Client: The target is steroid delta-isomerase: MIDETVRKEVALEYCRRVNAGNLPSLLRLFAVDVRFEDPVGTPPVIGRTALGAHFARVLAGRAEELPGRPIPAQDGLHVAVPIVATMDYVPVGHDLAAAGLVTPPSEPERGRLRFDLLAVMRLDHEWLISGMRVFWGKSDVSVQM

The starting minibinder is: MVKEYFSKEALNYLDKNPEVLEEKLKKFFKGSAKIDPDDEEGYKKLGKELNEEIQKKIKEDQQ

Structure prediction before any mutation:
Amino acid sequence: MIDETVRKEVALEYCRRVNAGNLPSLLRLFAVDVRFEDPVGTPPVIGRTALGAHFARVLAGRAEELPGRPIPAQDGLHVAVPIVATMDYVPVGHDLAAAGLVTPPSEPERGRLRFDLLAVMRLDHEWLISGMRVFWGKSDVSVQM
Amino acid sequence: MVKEYFSKEALNYLDKNPEVLEEKLKKFFKGSAKIDPDDEEGYKKLGKELNEEIQKKIKEDQQ
Repeated sequence: MIDETVRKEVALEYCRRVNAGNLPSLLRLFAVDVRFEDPVGTPPVIGRTALGAHFARVLAGRAEELPGRPIPAQDGLHVAVPIVATMDYVPVGHDLAAAGLVTPPSEPERGRLRFDLLAVMRLDHEWLISGMRVFWGKSDVSVQM
Repeated sequence: MVKEYFSKEALNYLDKNPEVLEEKLKKFFKGSAKIDPDDEEGYKKLGKELNEEIQKKIKEDQQ
């Protein structure tokens, strides 16, 4: 059983560390054997090393994570947080466009992606993020200029 | 990573005092974000400082 205050603060700290752009600091929030799905329905990223490669690309895109109010579960393990996430359109947006999820902007180098998403985090007994599932669909991703 | 730097006595107090837990977690996160991830002594020093703050609160509550 992990106190809901711990789960809420870890969820908010995740957003702060993404926003700070400090990859090693961000990775310290995760368990060595973390399971990370973004979005749910795609192959998971397993382990802190592979997650490091994932977040290196995210941070290179100048990602920003604006959290809403974290909401803890009654299981003593999970917390959900709504996030408005943004990042540069290039290069991730090309993959999304190829998958039919967005229409490329007229000037891709100046475009931003916006995700209105829900992140659900599971903590382990050491208060590290051991599981993270990110939910968004086609209706939740957009291109901004 | 966070939990290991608090003493058992501190963790027990924080379990019973969620407002103090929130305050001390915010302090730990703010401080540790500035510490080199490989600087274990830096994390231990930060934990020691926070444990001492919690000990003061324990003594105050006993009065």

Consultant: Every structure and binding outcome we discuss is a computed prediction, not a measurement.

Client: The first design has Phe29Lys and Pro37Gln. Binder Phe29, in helix 2, rests on target Glu9, Val10 and Glu13, and loop residue Pro37 on target Pro24 and Arg28. Keep, cut, or indifferent?

Consultant: Cut; predicted binding worsens greatly, with no reliable placement on the target. Losing nonpolar packing is a plausible cause, at either position.

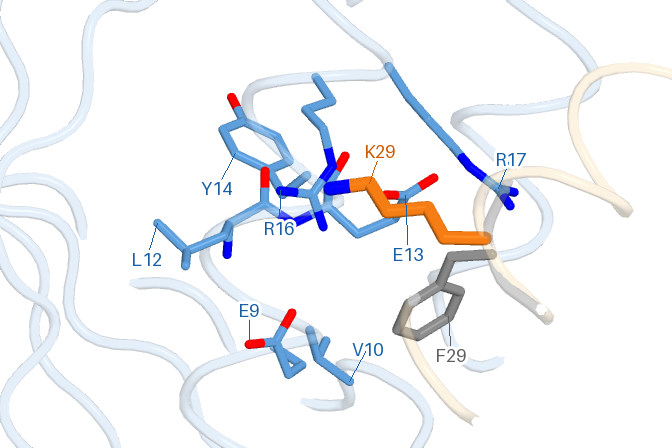
Phe29Lys overlaid on the earlier pose near target Glu9, Val10 and Glu13, with the old side chain gray, the new orange and target residues blue. In every panel, a dashed line is a polar contact in that particular model; the description keeps to bonds found in a majority of the models.

Client: Leu21Phe and Leu25Phe replace helix 2 leucines that together cover target Asp3, Thr5, Val6, Glu9 and Trp127. Stronger or weaker?

Consultant: Much weaker, as modelled, and no clear binding position emerges. One or both rings may be too bulky here.

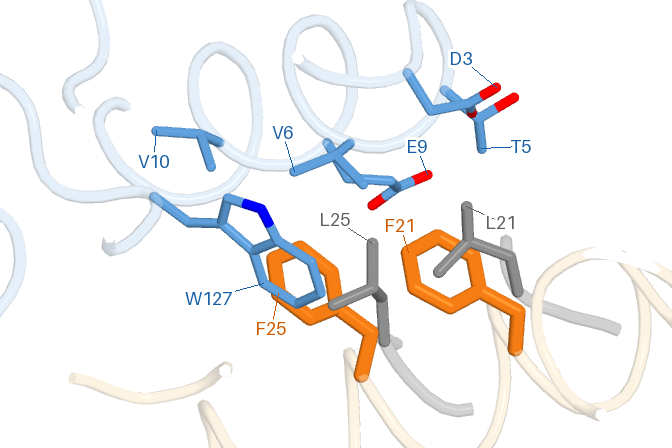
Leu21Phe and Leu25Phe beside target Thr5, Val6, Glu9 and Trp127.

Client: Binder Ser32, in helix 2, hydrogen-bonds to target Arg17. Is binding better after Ser32Glu, or not?

Consultant: It's predicted to be far worse, with the docking uncertain. Glutamate complements arginine's charge, but may be too long for serine's place.

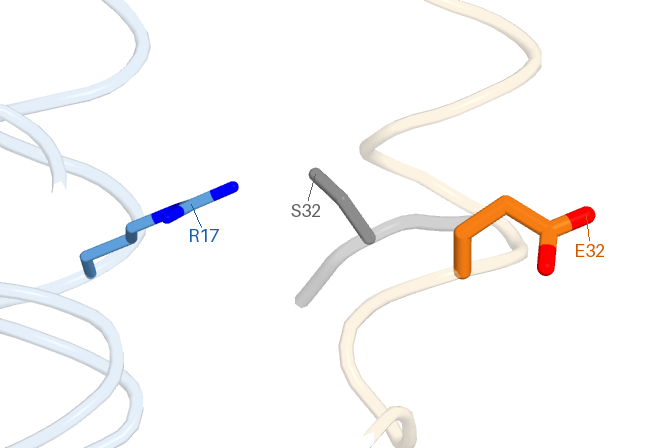
Ser32Glu overlaid on the earlier pose beside target Arg17.

Client: Ser32Ile replaces that same serine, while Glu22His changes a helix 2 residue touching target Thr5 and Glu9. Your call?

Consultant: Cut; computed binding drops sharply, leaving no dependable contacts to read. Isoleucine cannot supply serine's side-chain hydrogen bond, though histidine may share the blame.

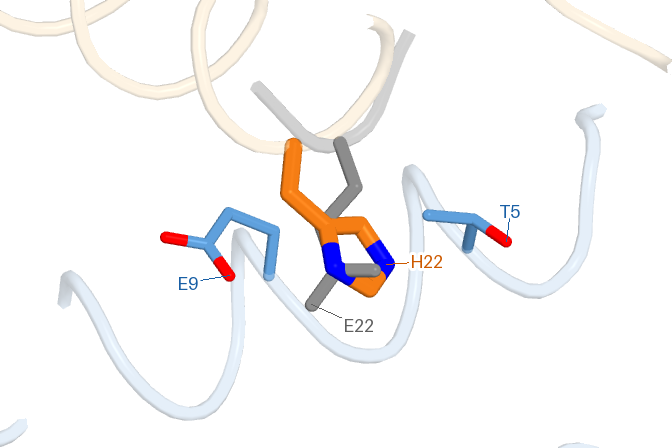
Glu22His beside target Thr5 and Glu9.

Client: Binder loop residue Glu4 lies near target Glu126, another negative charge. Pick the word for Glu4Asp: stronger or weaker?

Consultant: Weaker, by prediction. The like charges stay close. Elsewhere, binder Pro37 gains contact with target Ser25, and binder Phe29 loses its backbone hydrogen bond to target Arg17. None of this clearly explains the decline.

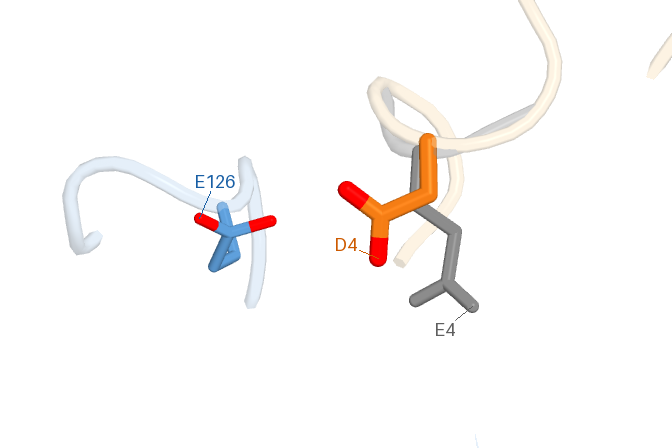
Glu4Asp beside target Glu126.

Client: Phe29Arg puts a positive charge where the binder's ring meets target Glu9, Val10 and Glu13. Better, or not?

Consultant: Not. Predicted binding is far worse, with no settled placement. Despite the acids, this spot probably wants a hydrophobic group against the valine and the glutamates' carbon stems.

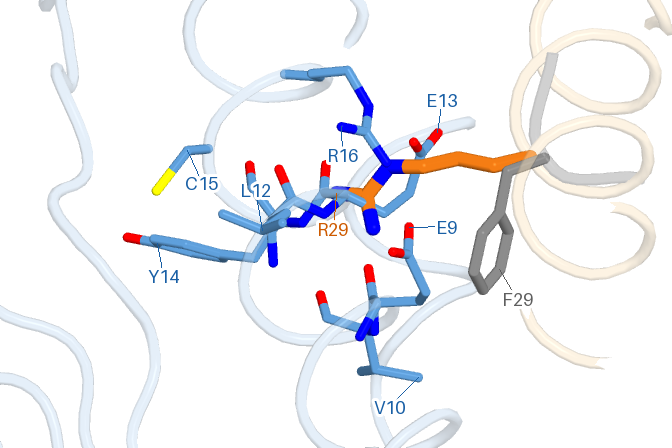
Phe29Arg overlaid on the earlier pose near target Glu9, Val10 and Glu13.

Client: Binder Pro37 touches target Pro24 and Arg28, and its backbone hydrogen-bonds to that arginine. Give me a call on Pro37Leu.

Consultant: Cut; expected binding falls steeply, and the complex is poorly defined. Leucine is also nonpolar, so proline's shape or rigidity is probably what counts.

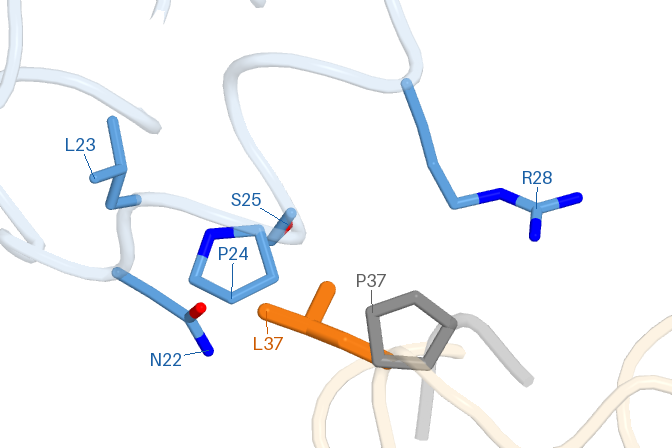
Pro37Leu overlaid on the earlier pose near target Pro24, Ser25 and Arg28.

Client: Ser32Pro removes the binder hydroxyl beside target Arg17. Stronger or weaker?

Consultant: Far weaker in the prediction, without a trustworthy binding position. Proline offers no side-chain hydrogen bond and may also distort helix 2.

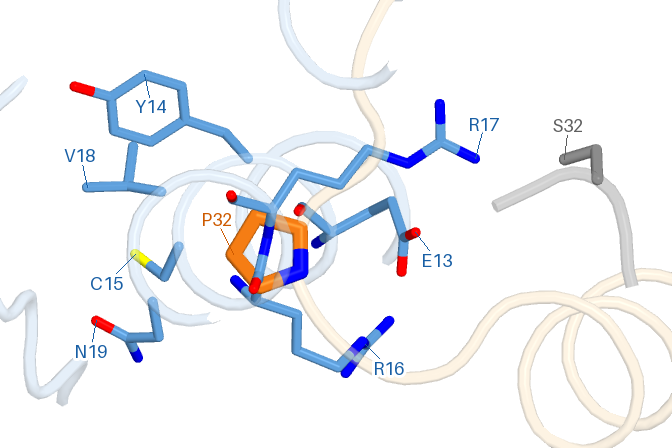
Ser32Pro overlaid on the earlier pose near target Glu13, Arg16 and Arg17.

Client: Binder Glu22 touches target Thr5 and Glu9, and binder Leu25 touches target Val6, Glu9 and Trp127. Is binding better after Glu22Lys with Leu25Ile?

Consultant: No, it's modelled as worse, so the start remains the baseline. The lysine touches only Thr5, while isoleucine keeps leucine's partners. Its branching may suit the helix less well, but this pair doesn't isolate either mutation.

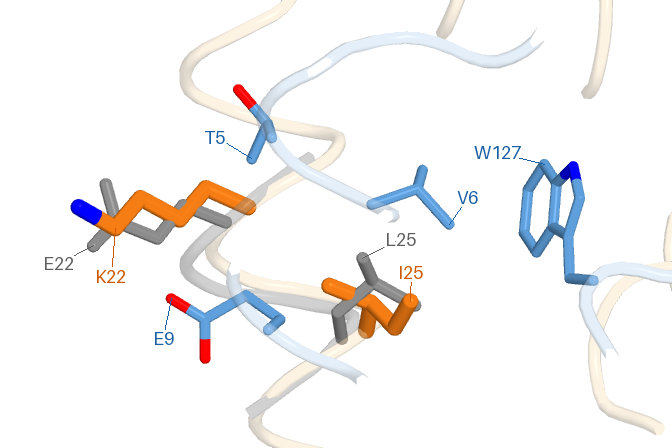
Glu22Lys and Leu25Ile beside target Thr5, Val6, Glu9 and Trp127.

Client: Asp15Glu lengthens a helix 1 acid near target Asp3, and Ile35Leu changes a loop residue with no consistent target contact. Keep, cut, or indifferent?

Consultant: Keep; predicted binding improves, and both mutations enter the baseline. Binder Glu15 only grazes Asp3, and Leu35 still has no regular partner. Eased repulsion or a better-settled loop could be responsible.

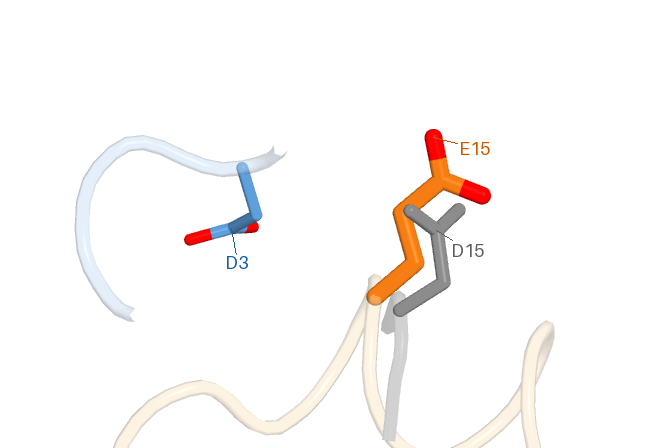
Asp15Glu beside target Asp3.

Client: Binder loop residue Lys3 hydrogen-bonds to the backbone of target His125 and lies against Glu126 and Trp127. Lys3Asn comes with Glu22Ser, beside target Thr5 and Glu9. Stronger or weaker?

Consultant: Weaker than the new baseline, as computed. Asparagine retains lysine's contacts, while serine trades glutamate's packing for a hydrogen bond to Glu9. That lost packing may matter, though either mutation could be the cause.

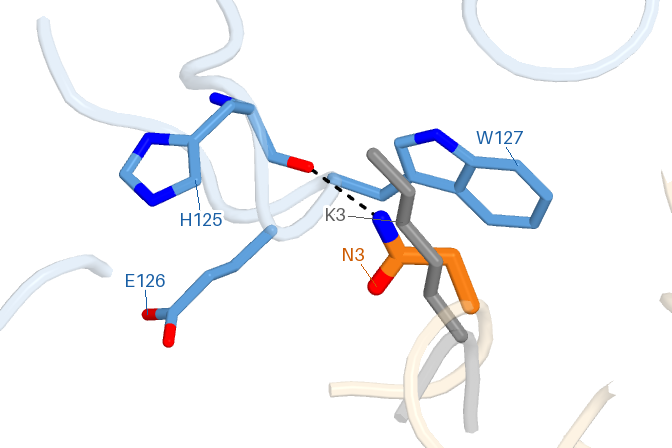
Lys3Asn beside target His125, Glu126 and Trp127.

Client: Glu22Arg reverses the charge facing target Glu9, and Ser32Ala removes the hydroxyl at target Arg17. Better, or not?

Consultant: Not; predicted binding is far worse. Binder Arg22 still touches target Thr5 and Glu9, but Ala32 hardly reaches Arg17, and binder Phe29 loses its backbone bond there. I suspect the loosened hold on Arg17.

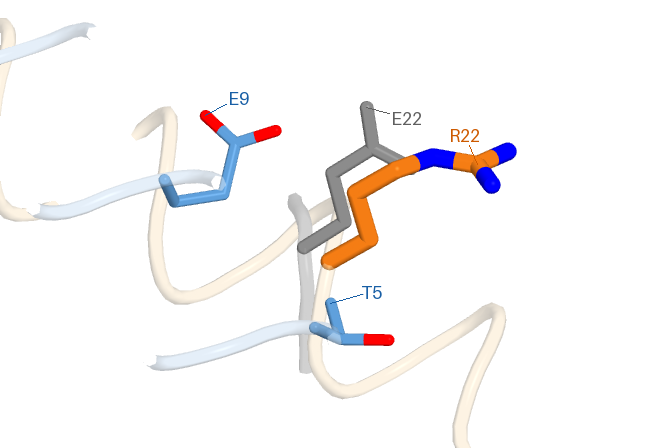
Glu22Arg beside target Thr5 and Glu9.

Client: Lys3Tyr puts a ring where lysine meets target His125, Glu126 and Trp127. What's the call?

Consultant: Cut; modelled binding worsens greatly, and the binder's position becomes uncertain. Tyrosine may be too bulky for that spot.

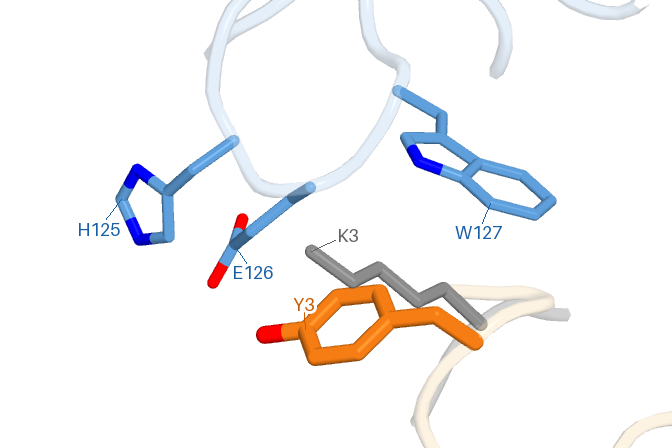
Lys3Tyr beside target His125, Glu126 and Trp127.

Client: Binder Leu21 covers target Asp3, Thr5 and Val6, while Tyr43, in binder helix 3, leans on and hydrogen-bonds to target Arg28. Is Leu21Ser with Tyr43Phe stronger or weaker?

Consultant: Weaker, the prediction says. Serine just brushes Thr5, and phenylalanine touches Arg28 without the hydrogen bond. Binder Glu15 also comes up against the like-charged Asp3. Lost leucine packing is a likely contributor, but it isn't isolated.

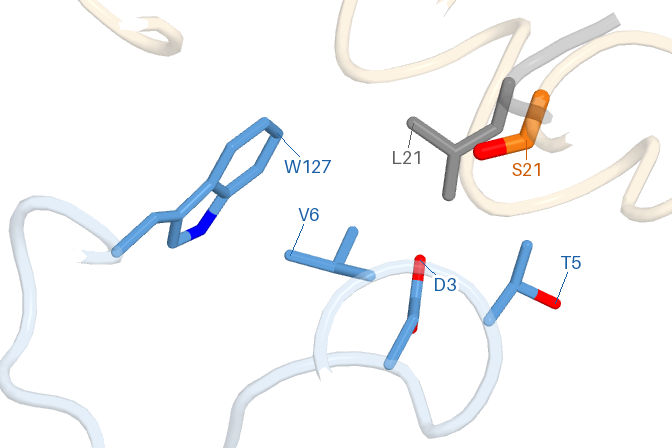
Leu21Ser beside target Asp3, Thr5, Val6 and Trp127.

Client: Phe29Leu removes the ring over target Glu9, Val10 and Glu13. Ala33Asn enlarges a helix 2 residue skimming target Glu13, Arg17, Asn22 and Ser25. Is the pair better?

Consultant: No, far worse in predicted binding. Leucine misses Val10, and binder Glu22 stops packing against Glu9. Asparagine touches Arg17 and hydrogen-bonds to Ser25, and binder Lys26 gains a salt bridge to Glu9. These polar gains may not replace the ring's reach, or asparagine may itself fit poorly.

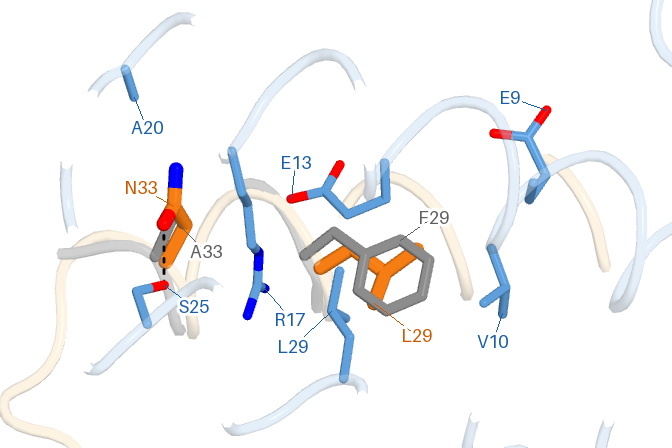
Phe29Leu and Ala33Asn near target Val10, Glu13, Arg17 and Ser25.

Client: Pro37Gln and Tyr43Asn replace two binder residues that touch and hydrogen-bond to target Arg28. Keep, cut, or indifferent?

Consultant: Cut; expected binding is much worse, with no convincing arrangement of the complex. Removing both rings probably strips away the packing around that arginine.

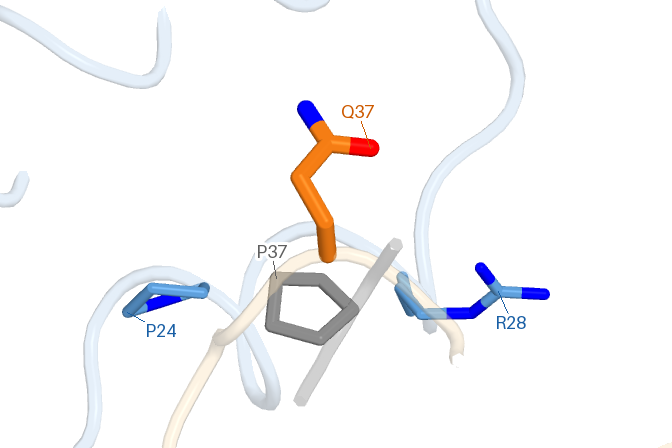
Pro37Gln overlaid on the earlier pose beside target Pro24 and Arg28.

Client: Lys3Ile replaces the lysine bonded to target His125 with a nonpolar residue. Stronger or weaker?

Consultant: Neither; predicted binding is about equal, so the baseline keeps lysine. Isoleucine loses the hydrogen bond but still lies against target Glu126 and Trp127, suggesting that the bond is dispensable if the packing fits.

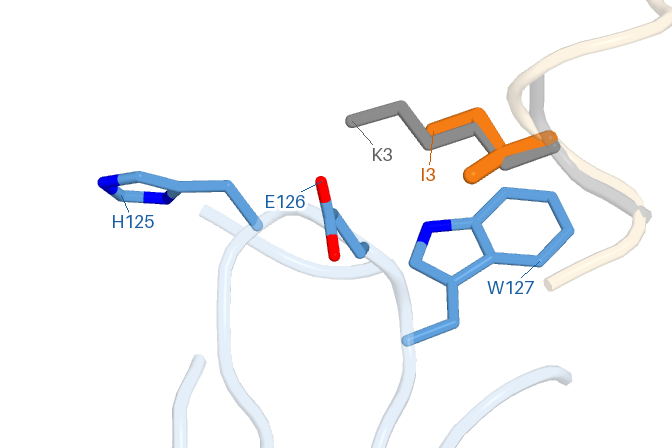
Lys3Ile beside target His125, Glu126 and Trp127.

Client: Binder Glu22 still rests on target Thr5 and the like-charged Glu9. Is binding better after Glu22Lys alone, or not?

Consultant: Better, yes, as predicted, and it joins the baseline. Lysine touches both residues, probably relieving repulsion, although no salt bridge appears. This points to Leu25Ile as the liability in the earlier pairing, though the baseline differs.

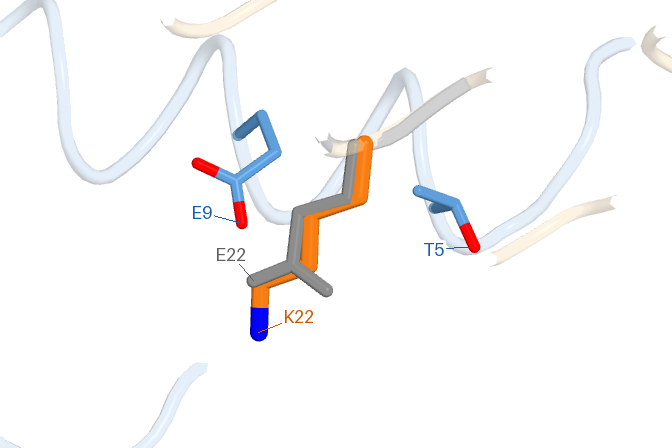
Glu22Lys beside target Thr5 and Glu9.

Client: Which design is best overall?

Consultant: The one carrying Asp15Glu, Glu22Lys and Ile35Leu, predicted to bind far better than the start, with a confidently modelled interface: MVKEYFSKEALNYLEKNPEVLKEKLKKFFKGSAKLDPDDEEGYKKLGKELNEEIQKKIKEDQQ

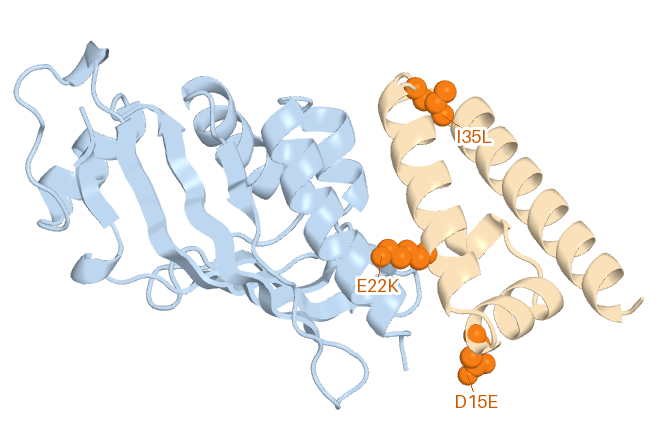
The whole final complex, with the target pale blue, the binder pale orange and the side chains changed by Asp15Glu, Glu22Lys and Ile35Leu as orange spheres.

Client: So what does this target want from a binder?

Consultant: The predictions favor a hydrophobic face on binder helix 2, with Leu21 and Leu25 over target Val6 and Trp127, and Phe29 reaching target Val10. Beside that face, they favor binder Lys22 over an acid opposite target Glu9, and a small hydrogen-bonding Ser32 at target Arg17. The binder's Pro37 and Tyr43 rings meet target Arg28, which also forms a salt bridge with binder Glu40 in the final complex. The binder's N-terminal residues gather around target Trp127, with lysine or isoleucine serving at position 3.

They disfavor a positive charge at binder position 29, tyrosine at 3, aspartate at 4, paired phenylalanines at 21 and 25, and every design replacing Ser32 or Pro37. Matching a nearby charge appears to help only when the side chain also fits.